Biochemist: What is the target, and where does the binder sit?

Structural biologist: It is the glycine cleavage system H protein from Chloroflexota, or possibly one domain of it. The site combines strand and loop residues with a short helical region.

Biochemist: The target sequence is MSQNEIRYSKEHEWVKSTEEGLVLIGVTKFAQEQMGDVVYVEIDDVGTSCDQFAKVGEIESVKAVSDLYTPIGGEIVEINQELINNPELVNNDPLNEGWMLKIKVLDIQEINNLMTEEEYNKYIQQL

The starting binder, a nanobody, is QVQLQESGGGLVQPGGSLRLSCAASGTGASLEHAGWYRQAPGKERELVASIAGSGFKAYAESVEGRFTISRDNVKNTLYLQMNSLKPEDTAMYYCRDRDTKSWGQGTQVTVSS

Co-folded model of the target and the binder:
């Protein structure tokens, strides 16, 4: 997948296209490193409508419970069921098998509020 | 309703061992996604050890190598084997079933000479 297809939020979530109008969402490698070992993931139900940057779930790790925010608005259409029994995928493969939810995008122009990979890498260097 | 009952706490000397048990009963009790938490006086409750449905285990850094979580699916019981106990392990220990969001009543562990 092209690097230009992945966008990032300041809350360390990523979004990438999978099919027309559908995107996958997860947390960045930086985020999972800060959280430590993930032990449980809870995501809002399929069919939930959410605005850009709204809370859509929680991630429990050995260190803390963190909120999950969606980088783009729309309707939740799928949740990664593998994370129920294998929450460590968030740590081990955050950008692929560790994806968390799929959203049917309402307004694709919202990606203009998100960072490219280059912008995100610069952002996290300044933290 | 799910009921969780911890046992096995007590007073031990530093370097000692204890084994905590958490028996689950009631409708929906499974301990499939479960963990042990502890709370010392004046501190926030913290995760100590976790087990996922796959059997994947995770531990707080402070207990890794000393504590072992396990589950007996036939007895529907969660265990925490605690070895090389230290005074900072003194706390009330709680069992949690994440799927039902249930807590046990807790069992006290005190590590003191």
């Amino acid at each position: 997948m092209s690097q230009n297809e992945i966008r990032y939020s300041k809350e360390h979530e990523w979004v990438k296209s999978t099919e027309e109008g559908l995107v996958l969402i997860g947390v960045t490698k930086f985020a999972q490193e800060q959280m430590g070992d993930v032990v449980y993931v809870e995501i809002d139900d399929v069919g939930t409508s959410c605005d850009q940057f709204a809370k859509v779930g929680e991630i429990e790790s050995v260190k803390a419970v963190s909120d999950l925010y969606t980088p783009i608005g729309g309707e939740i259409v799928e949740i990664n069921q593998e994370l129920i029994n294998n929450p460590e995928l968030v740590n081990n493969d955050p950008l692929n098998e560790g994806w968390m939810l799929k959203i049917k995008v309402l307004d694709i122009q919202e990606i203009n509020n998100l960072m490219t990979e280059e912008e995100y890498n610069k952002y996290i260097q300044q933290l | 309703q799910v009921q969780l009952q911890e046992s096995g706490g007590g007073l031990v000397q530093p370097g000692g061992s204890l084994r905590l048990s958490c028996a689950a009963s009631g409708t929906g009790a499974s301990l499939e996604h479960a963990g042990w938490y502890r709370q010392a006086p004046g501190k926030e409750r913290e995760l100590v050890a976790s087990i996922a449905g796959s059997g994947f285990k995770a531990y707080a850094e402070s207990v890794e190598g000393r504590f072992t979580i396990s589950r007996d699916n036939v007895k529907n019981t969660l265990y925490l084997q605690m070895n090389s106990l230290k005074p900072e392990d003194t706390a009330m220990y709680y069992c949690r079933d994440r799927d039902t969001k249930s807590w046990g009543q807790g069992t006290q562990v005190t590590v003191s000479s």

What are we working from?

Structural biologist: All structures and binding effects here come from prediction, not laboratory measurement. Numbering runs sequentially along each chain, without an antibody scheme. The site spans target Asp37 to Glu42, Glu60 to Val62, and Ile84 to Asn91. Substitutions are always in the binder, and each mutant is compared with the parent sequence, the best so far.

Biochemist: Does Phe56→Arg confer improved recognition of the target?

Structural biologist: Yes, predicted recognition improves. In CDR2, Phe56 merely rests against target Glu88. Arginine keeps that contact and adds a salt bridge, which plausibly outweighs binder Ala52 losing touch with target Pro87. This becomes the parent sequence.

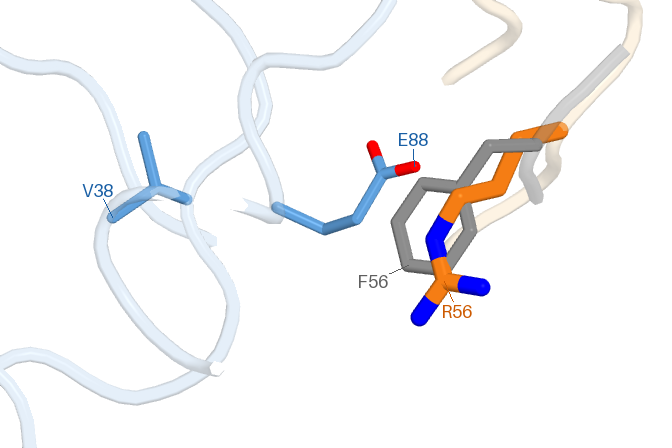
Phe56→Arg beside target Val38 and Glu88, with the old side chain gray, the new one orange and target residues blue. In every panel, a dashed line is a polar contact in that particular model; the text goes by what most predictions agree on, which may be fewer bonds.

Biochemist: In which direction does Glu32→Trp/Ala58→Ile push binding?

Structural biologist: Sharply downward, by prediction. Glu32 in CDR1 only grazes target Asn85, and Ala58 in CDR2 grazes target Val39 and Val62. With both enlarged, no reliable binding arrangement emerges. Crowding is possible, but neither substitution can be singled out.

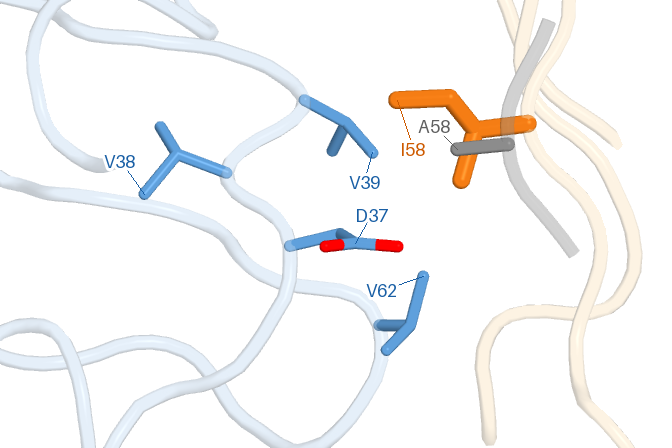
Ala58→Ile with target Asp37, Val38, Val39 and Val62.

Biochemist: How does Ser50→Tyr stack up against the parent sequence?

Structural biologist: Behind it in predicted binding. Both residues at this CDR2 position lie against target Val39. The ring finds no new partner, so it may simply be too bulky.

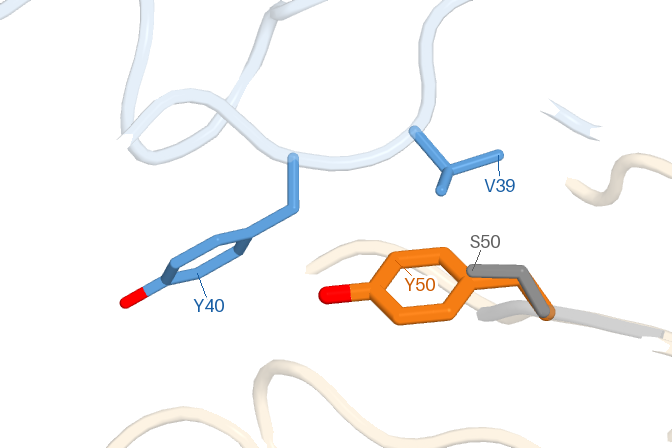
Ser50→Tyr with target Val39 and Tyr40.

Biochemist: Does the His33→Asn mutant bind less or more avidly?

Structural biologist: More avidly, the model predicts. In CDR1, asparagine gives up histidine's packing against target Tyr40 and Ile84 but keeps the hydrogen bonds to target Asn85 and the Ile84 backbone. Binder Ala52 regains target Pro87, and binder Ser54 adds a bond between its backbone and that of Asn85, although Arg56 loses its salt bridge. The smaller side chain may let CDR2 settle better. This is the new parent sequence.

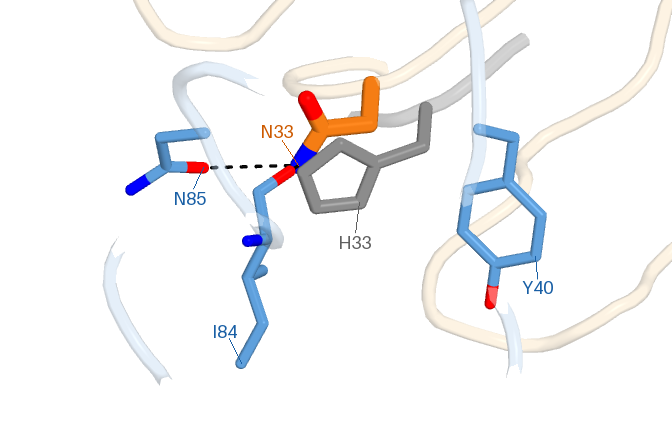
His33→Asn with target Tyr40, Ile84 and Asn85.

Biochemist: Good or bad for binding: Ala52→Ser/Ser54→Asn?

Structural biologist: Bad, in the prediction. In CDR2, position 52 leaves target Pro87, and position 54 loses its hydrogen bonds to the target Asn85 backbone. The binder shifts, restoring the Arg56 salt bridge but breaking Asn33's bonds to target Ile84 and Asn85. This mutant alone cannot apportion the blame.

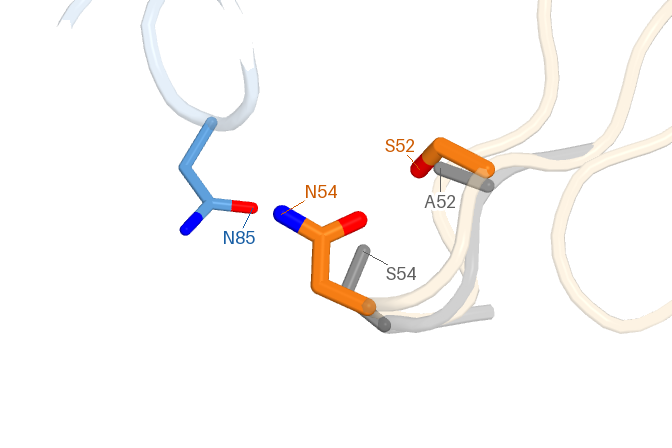
Ala52→Ser/Ser54→Asn near target Asn85, with the old binder laid onto the new pose.

Biochemist: How does Arg56→Asp alter recognition?

Structural biologist: Predicted recognition worsens greatly. Arginine leans on target Glu88, whereas aspartate finds no lasting partner, probably because like charges repel. The binder moves, losing Asn33's hydrogen bonds and the contact between its framework Leu47 and target Val39.

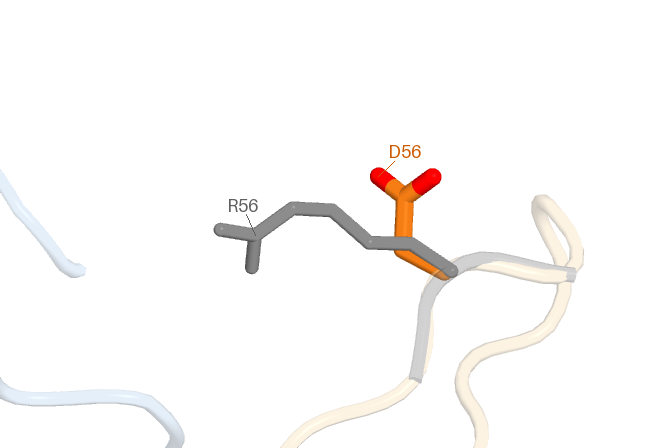
Arg56→Asp, with the old binder laid onto the new pose and no target residue close enough to draw.

Biochemist: Does Asn33→His/Gly53→Ser improve recognition?

Structural biologist: No, it is predicted to be far worse. Asn33 bonds to target Ile84 and Asn85, and Gly53 in CDR2 skims Asn85; the mutant has no dependable docked structure. Histidine was accommodated earlier, which casts suspicion on Ser53 or the combination.

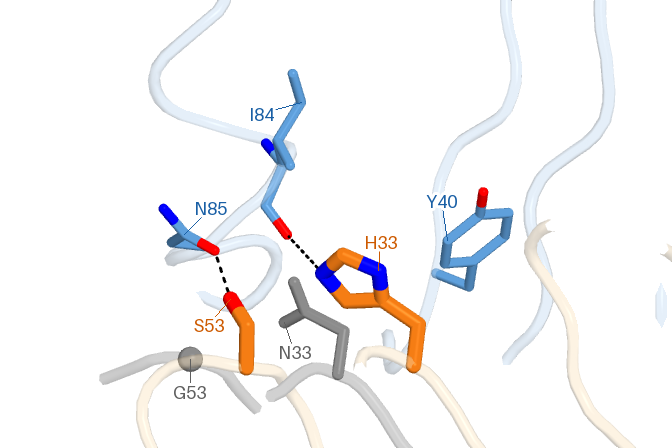
Asn33→His/Gly53→Ser with target Tyr40, Ile84 and Asn85.

Biochemist: Which way does Ser54→Asn alone push binding?

Structural biologist: Downward, in the model. Serine's hydrogen bonds to the target Asn85 backbone give way to a glancing contact, the binder shifts, and Asn33 loses its bonds too. The longer side chain apparently fits poorly, and could account for the earlier loss with Ala52→Ser/Ser54→Asn.

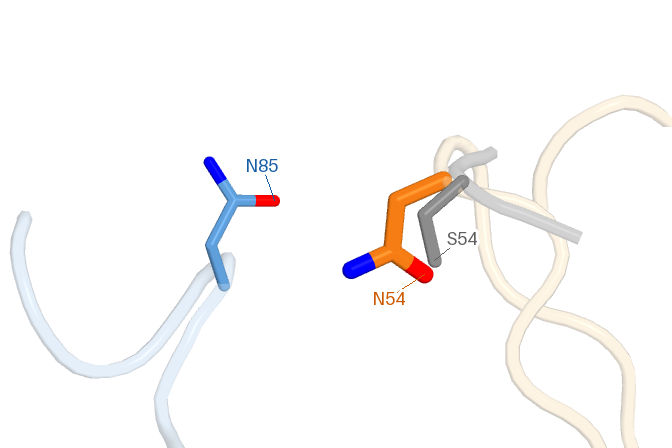
Ser54→Asn near target Asn85, with the old binder laid onto the new pose.

Biochemist: How does Gly53→Thr compare with the parent sequence?

Structural biologist: Far behind it in predicted binding. Glycine brushes target Asn85, while threonine makes no consistent contact. The binder again slides, separating Asn33 from target Ile84 and Asn85. A branched side chain may disturb this turn of CDR2.

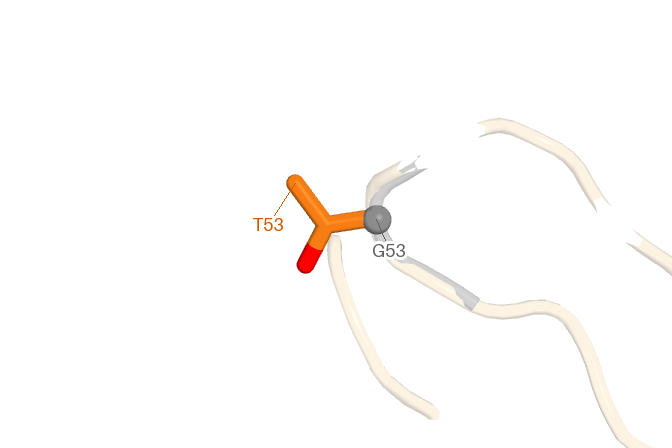
Gly53→Thr, with the old binder laid onto the new pose and no target residue within drawing range.

Biochemist: Does Arg98→Tyr bind less or more avidly?

Structural biologist: More avidly, by prediction. Arg98 in CDR3 touches target Val39, hydrogen-bonds through its backbone to Tyr40 and forms a salt bridge with Glu60. Tyrosine simply packs against target Tyr40, while binder Arg96 takes over the bridge. The gain may come from adding aromatic contact while Glu60 stays paired. The parent sequence now carries Tyr98.

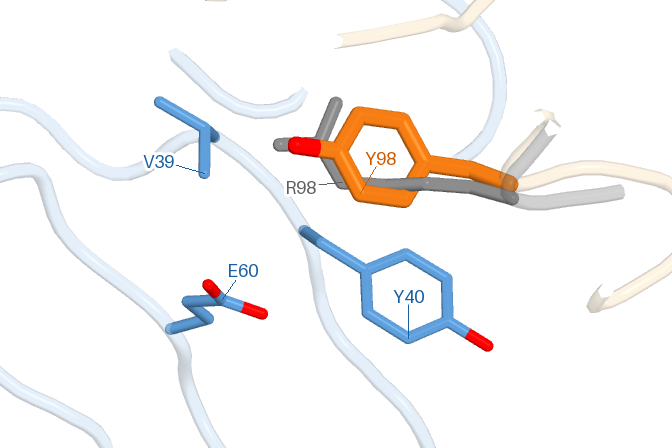
Arg98→Tyr with target Val39, Tyr40 and Glu60.

Biochemist: Is Ala52→Ser/Asp99→Pro good or bad for binding?

Structural biologist: Good, the model says. Position 52 trades packing against target Pro87 for a hydrogen bond to Glu88. In CDR3, proline nestles against target Ile84, which aspartate hardly reaches. Binder Glu32 now bonds to target Asn85, while Asn33 swaps its Asn85 bond for one to the target Val39 backbone. Either substitution could be responsible, and both enter the parent sequence.

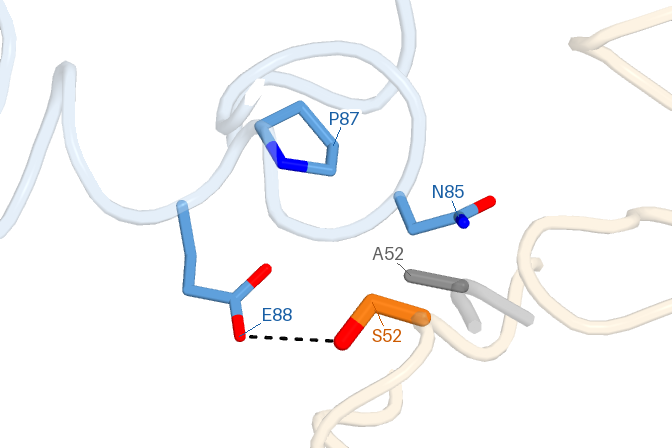
Ala52→Ser with target Asn85, Pro87 and Glu88.

Biochemist: What does Ser50→Phe do to recognition?

Structural biologist: Predicted recognition falls steeply. The ring still touches target Val39, and Arg56 recovers its salt bridge, but binder Glu32 and Ser54 lose hydrogen bonds to target Asn85 and Asn86, respectively. As with tyrosine, bulk here seems to disturb the fit.

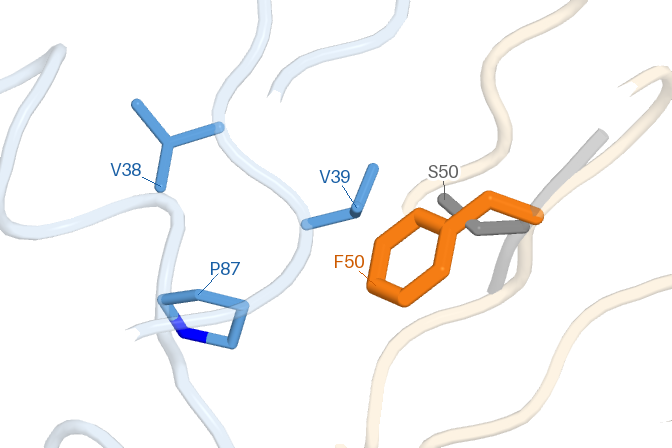
Ser50→Phe with target Val38, Val39 and Pro87.

Biochemist: Does Gly53→Asp confer better recognition?

Structural biologist: No, predicted recognition is about the same, so Gly53 stays. Aspartate preserves the backbone hydrogen bond that glycine now makes with target Asn85 and adds packing there, while binder Ser54 loses its bond to target Asn86. Glycine is therefore not indispensable, though the parent sequence has changed since threonine was tried.

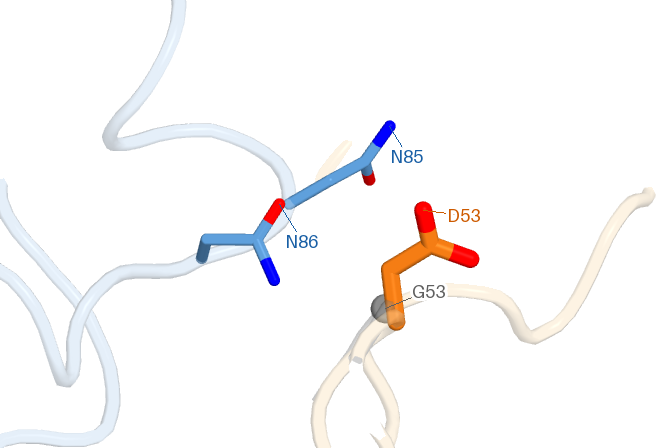
Gly53→Asp with target Asn85 and Asn86.

Biochemist: In which direction does Ser52→Val move binding?

Structural biologist: Steeply downward, as modelled. Valine touches target Pro87 but cannot hydrogen-bond to Glu88 as serine does. Binder Glu32 loses its bond to target Asn85, and Asn33 its bond to the target Val39 backbone. Both the missing hydroxyl and the extra bulk may matter.

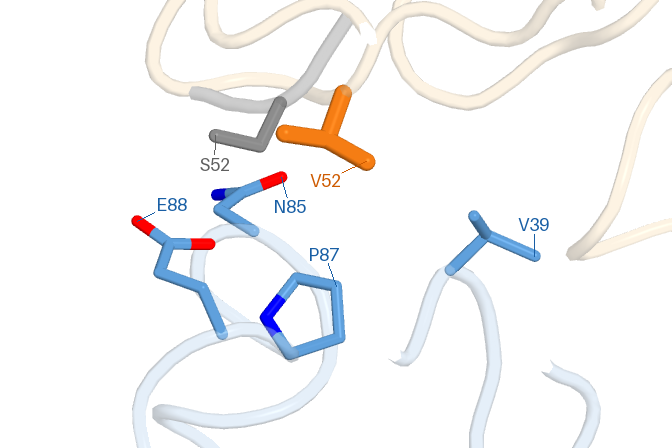
Ser52→Val with target Val39, Asn85, Pro87 and Glu88.

Biochemist: How does Pro99→Ala stack up?

Structural biologist: Roughly level in predicted binding, and Pro99 is kept. Alanine only brushes target Ile84 and Asn85, while binder Glu32 gains packing against Asn85. Proline's contact with Ile84 thus seems dispensable, so the earlier gain may owe more to Ser52 or to removing Asp99.

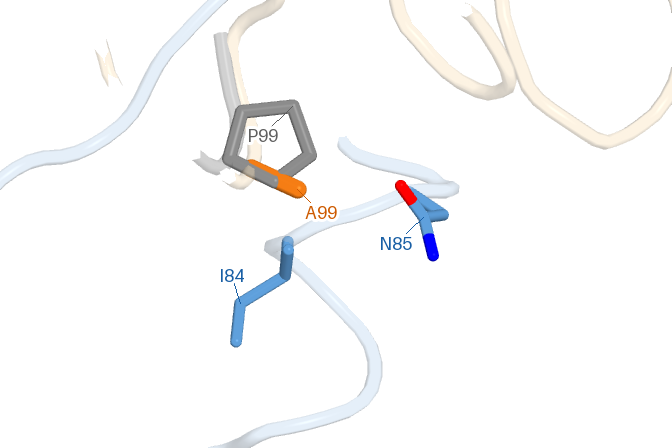
Pro99→Ala with target Ile84 and Asn85.

Biochemist: Does Glu32→Ser/Tyr98→Asp bind less or more avidly?

Structural biologist: Much less avidly, according to the prediction. Ser32 keeps the hydrogen bond to target Asn85. Asp98 still meets target Tyr40 but loses the Val39 contact that tyrosine now makes, and binder Arg96 loses its bridge to target Glu60. A negative charge near Glu60 is the likelier cause, though it is not tested alone.

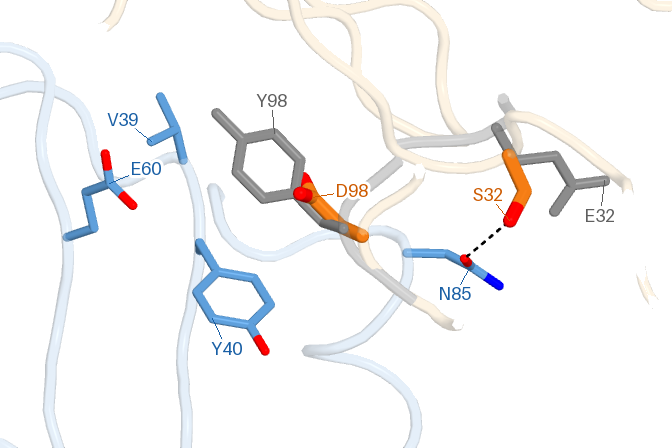
Glu32→Ser/Tyr98→Asp with target Val39, Tyr40, Glu60 and Asn85.

Biochemist: Good or bad for binding: Ser52→Thr/Arg56→Phe?

Structural biologist: Very bad, in the model. Threonine keeps the hydrogen bond to target Glu88 and adds packing against it and Pro87. Phenylalanine touches target Asp37 and Glu88 but lacks arginine's bond to the Val38 backbone. Losing a positive charge beside two acids fits the earlier results at position 56, but threonine's bulk may contribute.

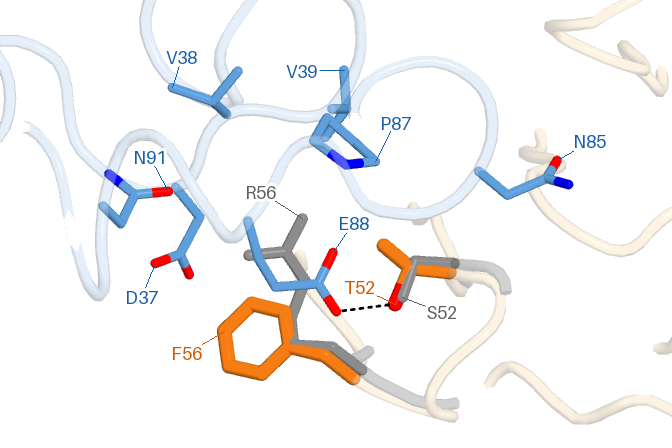
Ser52→Thr/Arg56→Phe with target Asp37, Val38, Val39, Pro87 and Glu88.

Biochemist: How does Ala58→Lys change recognition?

Structural biologist: Predicted recognition worsens greatly. Alanine rests against target Asp37, and lysine adds a salt bridge to it. However, the binder shifts, costing Glu32 its bond to target Asn85 and Asn33 its bonds to the target Val39 and Ile84 backbones. The long side chain apparently gains an ion pair at the expense of the wider fit.

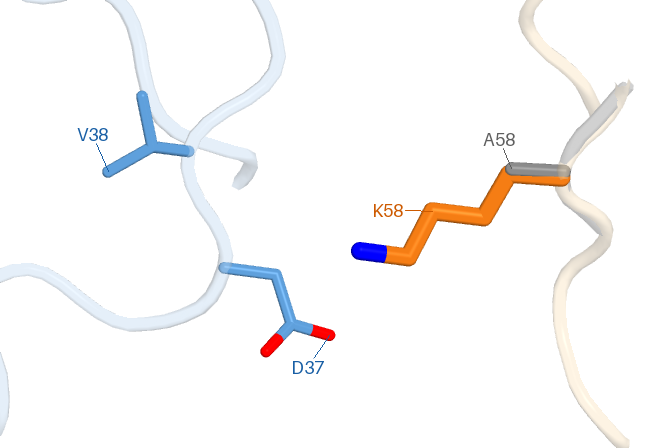
Ala58→Lys near target Asp37 and Val38, with the old binder laid onto the new pose.

Biochemist: Does Ser52→Asp improve recognition?

Structural biologist: No, predicted recognition is far worse. Aspartate touches target Pro87, but replaces serine's hydrogen bond to Glu88 with a negative charge beside that carboxylate. Repulsion probably outweighs the packing gained elsewhere.

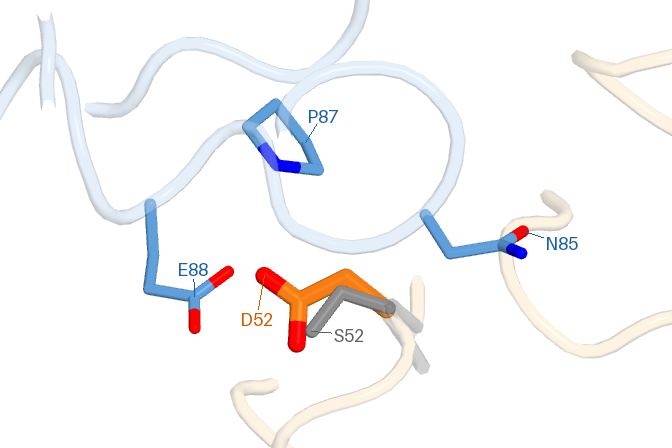
Ser52→Asp with target Asn85, Pro87 and Glu88.

Biochemist: Which design is best overall?

Structural biologist: The one carrying His33→Asn/Ala52→Ser/Phe56→Arg/Arg98→Tyr/Asp99→Pro. It is predicted to bind far better than the starting nanobody, with a confidently modelled interface.

Its sequence is QVQLQESGGGLVQPGGSLRLSCAASGTGASLENAGWYRQAPGKERELVASISGSGRKAYAESVEGRFTISRDNVKNTLYLQMNSLKPEDTAMYYCRDYPTKSWGQGTQVTVSS

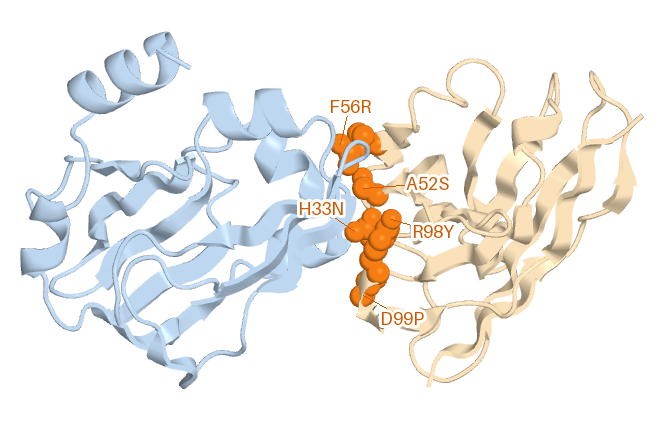
The final complex, with the target pale blue, the binder pale orange and side chains that differ from the start as orange spheres.

Biochemist: So what does this target want from a binder?

Structural biologist: The predictions favor compact polar residues facing target Ile84 to Glu88. Binder Asn33 bonds to the target Val39 and Ile84 backbones, Ser52 and Ser54 bond to target Glu88, and Glu32 and the position 53 backbone engage target Asn85.

They also favor positive charge toward the acidic residues: binder Arg56 beside target Glu88, Arg96 pairing with Glu60, and Lys101 with Glu42. Target Val39 and Tyr40 suit an aromatic at binder position 98, while framework Leu47 covers target Val39 and Val62 and framework Tyr37 bonds to Glu60. Arg96, Lys101 and those framework residues are never varied, so their importance is inferred from contacts alone. Position 99 accepts proline or alanine.

The predictions disfavor aromatics at binder position 50, valine at 52, threonine at 53, asparagine at 54, lysine at 58, and aspartate at 52, 56 and probably 98. Small residues appear safest at 50 and 58, and a new salt bridge seems to be no bargain if it displaces the hydrogen bonds around Asn33.